# Fitting a minibinder to a Ruminococcus DUF6985 protein

The target is a DUF6985 domain-containing protein from Ruminococcus; the sequence here may be just one domain of it.

Target sequence: MENKIFRNGDIVTDSVLGDEIEIYVPHENVSGEYINKCVRHLIDMPEDTLSAICEAAKRYCLFFIELCRDAAGERFDPSDFPPVDKTTPAGEMFRYFNISTVEFEVPKNADIPALNLSGGCEWEPEHGIQICILGDKLVYLGGFEGNSPWDKYDPDDDWNFANV

Starting binder, 82 residues: MDRNKEKLEKLASRLNRLKPLMSPNMSESNRVEFEPIESYLITLINMMEYGDYDDDEINKDLKLLNKLVKKFIKDFIKENRR

The site on the target includes a helix carrying Phe64, Leu67, Asp70 and Ala71, and loops that mix aromatic residues (His127, Phe144, Trp159) with acidic ones (Glu124, Glu145, Asp157). The binder meets it with helix 1, the following loop and helix 3.

All structures and binding outcomes here are computed, not measured. Every mutation is in the binder, and each variant is compared with its parent, the best design up to that point.

## Helices 1 and 3 at the target's surface

In helix 1, Arg3 forms a salt bridge with target Glu103, and Arg17 rests on target Phe64. Should we worry that Arg3Asn + Arg17His might damage binding?

Prediction: Yes, binding worsens. His17 still meets Phe64, but Asn3 only grazes target Gly146. Losing the salt bridge is a plausible cause, though the two mutations are not tested separately.

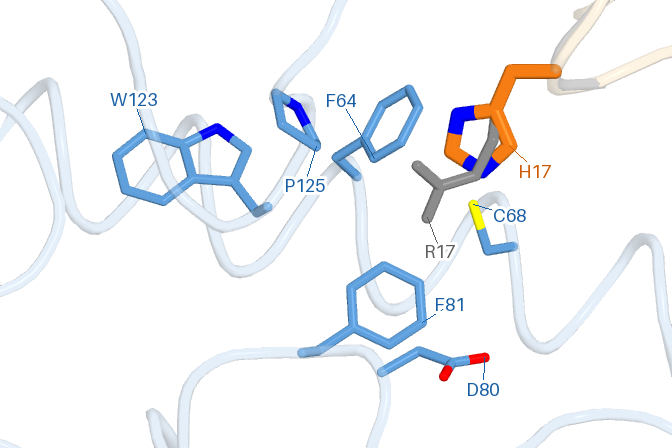
Arg17His near target Phe64, Cys68 and Phe81, with the old side chain gray, the new one orange and target residues blue. In every panel, a dashed line is a polar contact in that particular model; the text follows the consensus of the predictions, so the two can differ.

Lys70, in helix 3, pairs with target Glu145 and Asp157 and lies against Trp159. Does Lys70Thr weaken the interaction?

Prediction: Yes, severely. The complex can no longer be modelled with confidence. Lysine probably suits this spot because its hydrocarbon stem covers an aromatic ring while its charged tip reaches the acids. Short, neutral threonine cannot do both.

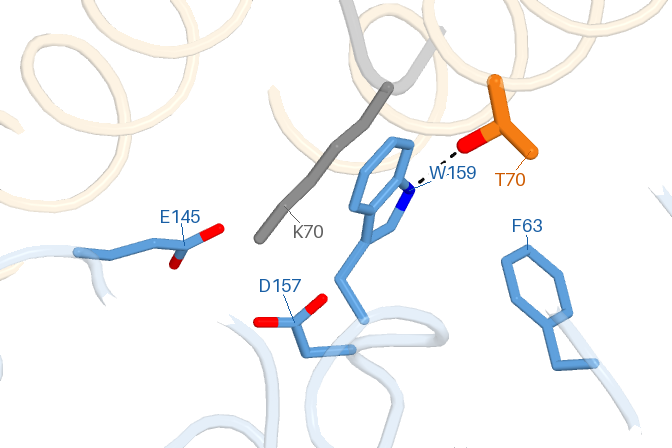
Lys70Thr with target Glu145, Asp157 and Trp159.

Leu11, in helix 1, only brushes target His127. Is Leu11Phe worth pursuing?

Prediction: No, it binds worse. Phe11 makes no more of His127, and binder Lys74 loses its salt bridge to target Asp158. The larger ring may disturb how the binder's helices sit together.

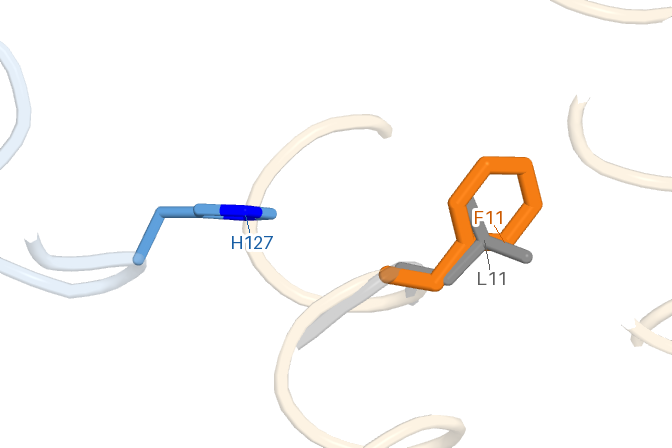
Leu11Phe beside target His127.

Leu11 has that same faint contact, while nearby Ser13 sits against target Glu126. Is Leu11Lys + Ser13Ala favourable or unfavourable?

Prediction: Strongly unfavourable. Yet Lys11 gains a salt bridge to target Glu145, Ala13 stays on Glu126, and binder Arg3 picks up target Phe144. These contacts don't explain the drop. Both replacements of Leu11 are consistent with a structural role for leucine, although Ser13Ala may contribute here.

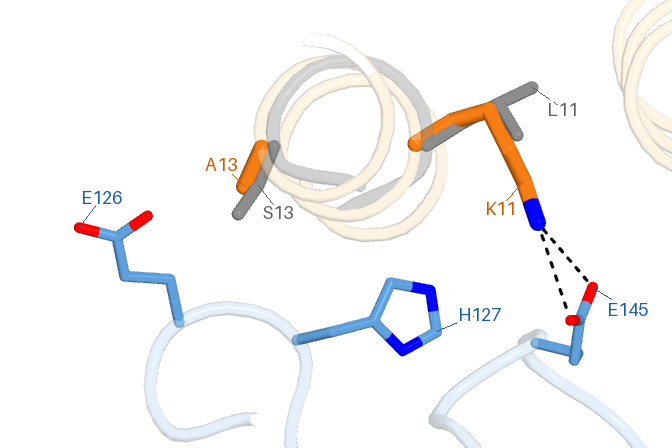
Leu11Lys + Ser13Ala with target Glu126, His127 and Glu145.

## The loop after helix 1

Asn25 hydrogen-bonds to the backbone of target Ala71. True or false: Asn25Arg and its parent bind about equally?

Prediction: False; the variant binds better and becomes the parent. Arg25 bonds to the backbone of both target Asp70 and Ala71, although binder Lys70 loses its bridge to target Asp157. Carbonyls at the end of a helix welcome a positively charged hydrogen-bond donor, which may explain the gain.

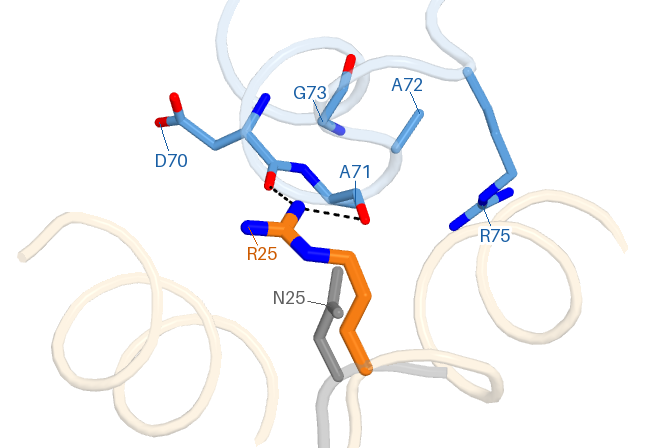
Asn25Arg with target Asp70, Ala71 and Ala72.

## Along the two helices

Asn66, in helix 3, hydrogen-bonds to target Glu145. Is there reason to fear Asn66Gly?

Prediction: Yes, binding suffers. Gly66 has no lasting contact with the target. Glycine both removes the bonding side chain and tends to destabilize helices, and either could matter.

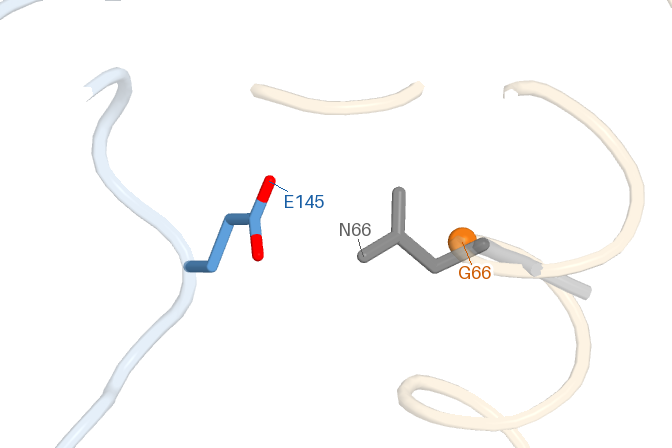
Asn66Gly beside target Glu145.

Arg3 still holds its salt bridge to target Glu103. Does Arg3Lys loosen the interaction?

Prediction: No, it is essentially unaffected, and the parent stays. Lys3 keeps the bridge, while binder Arg17 loses a contact it has in this parent with target Phe81. Positive charge seems to matter more at position 3 than which residue supplies it.

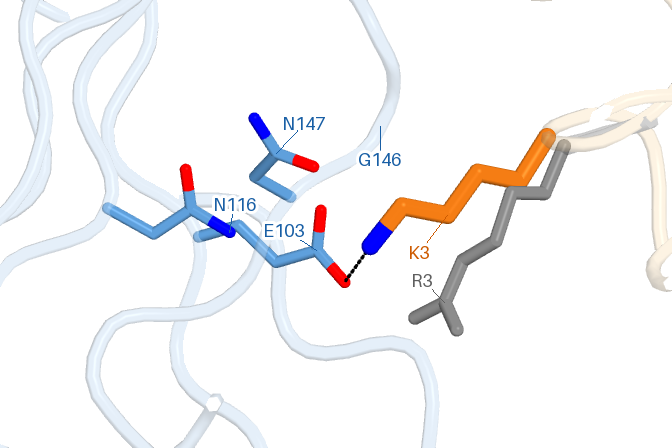
Arg3Lys with target Glu103, Asn116 and Gly146.

Ile77, in helix 3, lies across target Leu67, Asp70 and Ala71. Is Ile77Leu worth taking further?

Prediction: Not for binding, which is about unchanged, so it is not adopted here. Leu77 keeps Leu67 and Asp70 but lets go of Ala71. Either aliphatic shape appears to serve.

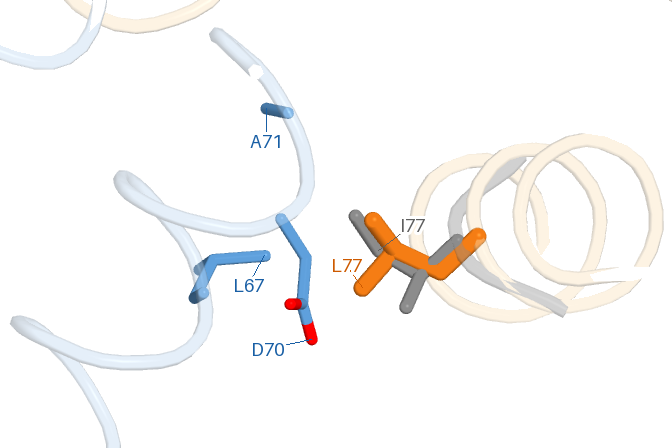
Ile77Leu against target Leu67, Asp70 and Ala71.

In helix 1, Lys7 rests on target Glu145 and Gly146, and Arg17 on target Phe81. Would Lys7Phe + Arg17Phe help or hurt?

Prediction: It helps, and this variant is the new parent. Phe7 lies on Glu145, and Phe17 settles against target Phe64 and Cys68. Binder Arg3 adds target Gly146 and a salt bridge to Glu105, while binder Ile77 leaves target Leu67. A ring plausibly suits the nonpolar patch by position 17, but neither mutation can claim the credit alone.

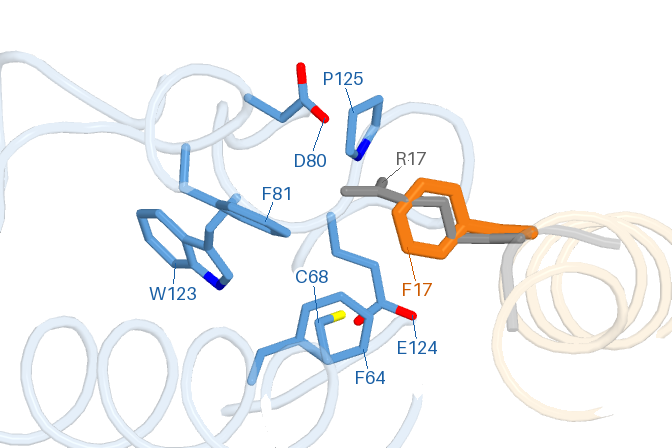
Arg17Phe with target Phe64, Cys68 and Phe81.

Arg3 now pairs with target Glu103 and Glu105 and touches Gly146. Arg14, also in helix 1, pairs with target Glu124 and lies on His127 and Trp159. Is it true that Arg3Phe + Arg14Glu binds about as well as the parent?

Prediction: No, it binds far worse. Phe3 finds target Tyr24, Glu103 and Phe144, Glu14 keeps only His127, and the salt bridges at both positions vanish. Removing positive charge and placing an acid near Glu124 probably costs more than the new packing repays, though each mutation's share is unknown.

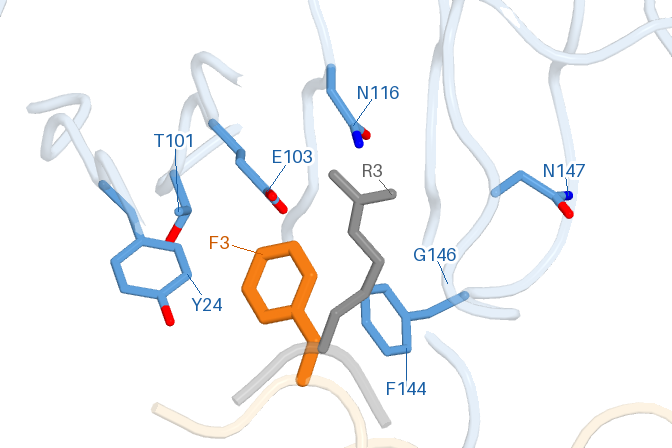
Arg3Phe with target Tyr24, Glu103 and Phe144.

Glu9, in helix 1, has no consistent contact with the target. Should Glu9Met worry us?

Prediction: No, it seems to leave binding alone, and the parent is retained. Met9 also stays clear of the target, so its hydrophobic side chain presumably has nothing there to cover.

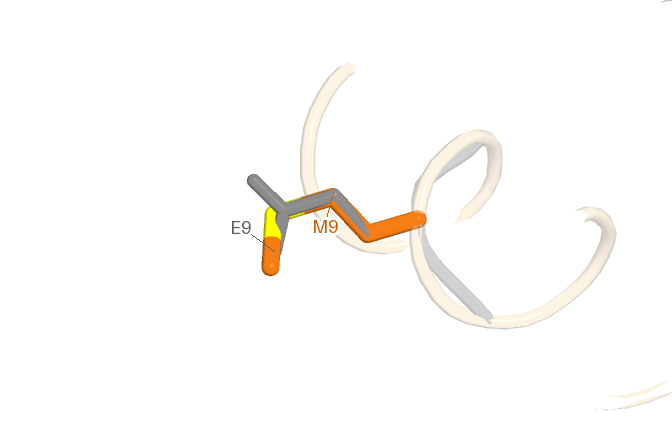
Glu9Met, with no target residue close enough to be drawn.

## Where helix 1 meets the loop

Pro20, late in helix 1, grazes target Arg75, and Arg25 bonds to the backbone of target Asp70 and Ala71. Does Pro20Ala + Arg25Tyr weaken the interaction?

Prediction: Yes, it does. Ala20 makes a backbone hydrogen bond with Arg75, and Tyr25 bonds to the backbone of target Ala72 instead. Other contacts shift: binder Arg14 gains a bridge to target Glu145, for example, while binder Ile73 leaves target Trp159, and binder Phe76 and Ile77 leave Ala71. Losing either arginine's charge or proline's rigidity could be responsible.

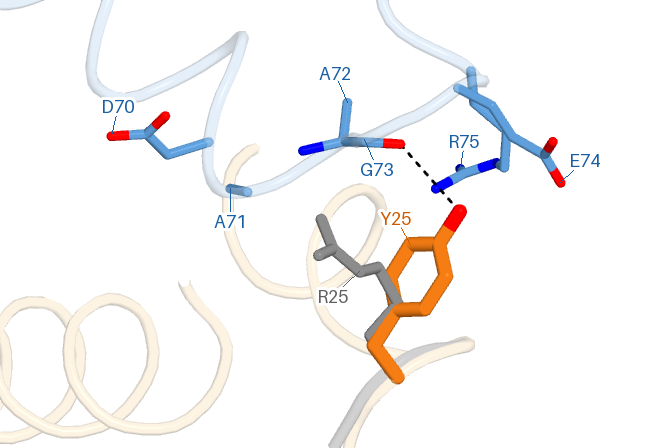
Arg25Tyr with target Asp70, Ala71, Ala72 and Arg75.

## The edges of the interface

Phe7 lies against target Glu145. Is Phe7Tyr worth pursuing?

Prediction: Not for binding; it is much the same, and Phe7 stays. Tyr7 touches Glu145 and Gly146, but its hydroxyl shows no new hydrogen bond to the target, so the rings look interchangeable.

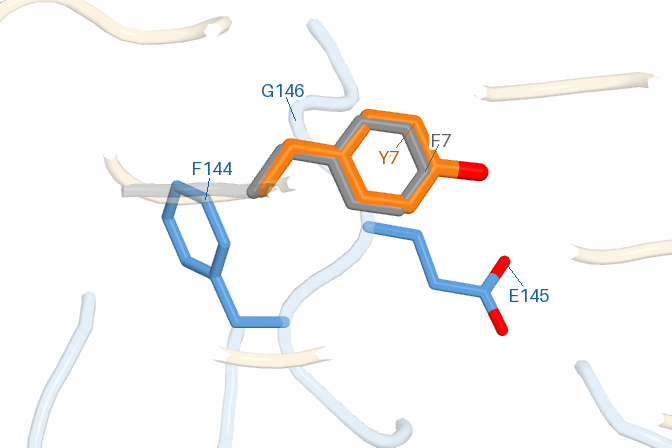
Phe7Tyr with target Phe144, Glu145 and Gly146.

In helix 3, Ile77 now touches target Asp70 and Ala71, while Asn80 makes no steady contact. Is Ile77Leu + Asn80Val favourable or unfavourable?

Prediction: Favourable, and both mutations carry forward. Leu77 sits on target Leu67 and Val80 skims Asp70. Binder Arg3 packs against target Glu103, while binder Leu21 and Arg25 lose Ala71. These contacts offer no clear explanation. Ile77Leu alone was neutral in an earlier parent, which hints at Val80 or the combination without settling it.

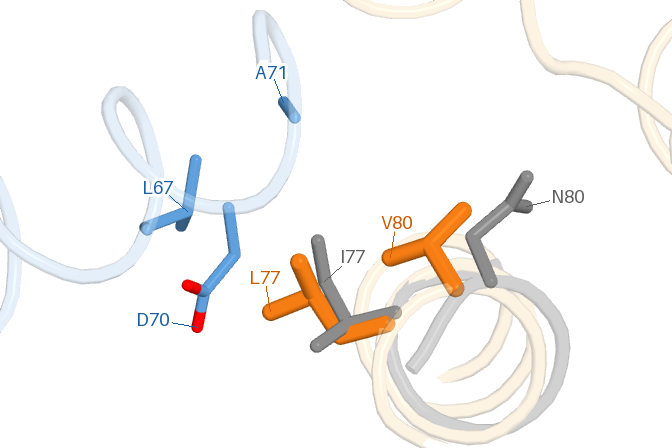
Ile77Leu + Asn80Val with target Leu67, Asp70 and Ala71.

Asn59, in helix 3, does not reliably reach the target. True or false: Asn59His binds about as well as the parent?

Prediction: True, so the parent stands. His59 just reaches target Gly146, binder Lys63 gains a hydrogen bond to target Asn147, and binder Arg3 loses its packing on Glu103. These peripheral changes seem to add up to little.

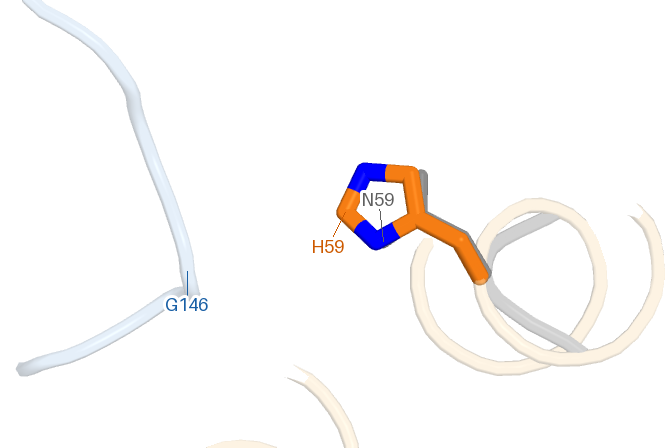
Asn59His beside target Gly146.

## What this target wants

The best design carries Lys7Phe + Arg17Phe + Asn25Arg + Ile77Leu + Asn80Val. It is predicted to bind far better than the start, with a confidently modelled interface.

Final binder: MDRNKEFLEKLASRLNFLKPLMSPRMSESNRVEFEPIESYLITLINMMEYGDYDDDEINKDLKLLNKLVKKFIKDFLKEVRR

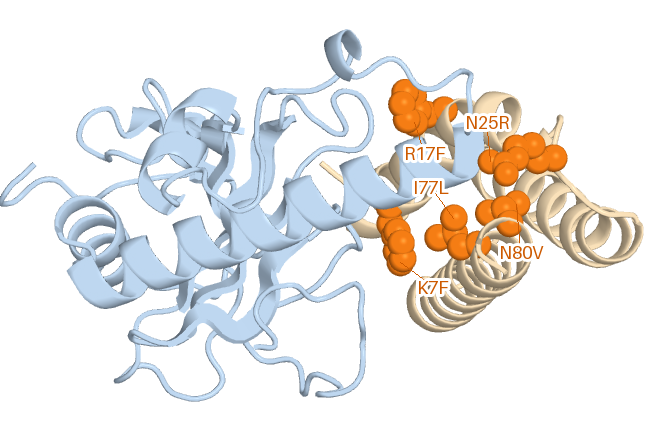
The final complex, with the target pale blue, the binder pale orange and side chains that differ from the start as orange spheres.

The predictions favor long, positive side chains facing the target's acids. Binder Lys70, between target Glu145, Asp157 and Trp159, has the clearest support. They also favor Arg or Lys at position 3 by target Glu103 and, on evidence from a paired mutation, Arg14 by target Glu124. Hydrogen-bond donors complete the polar side: Arg25 at the end of the target helix and Asn66 at target Glu145.

Along the target helix, the modelled interface is largely nonpolar, carried by binder Phe17, Leu18, Leu21, Ile73, Phe76 and Leu77, although several of these are never varied. Phe or Tyr serves at position 7, and Val80 is favored in company with Leu77.

The predictions argue against stripping those positive charges, putting glycine at position 66 or replacing Leu11 with Phe or Lys, however slight its contact. The mutations tried at outlying positions 9 and 59 bring no expected gain.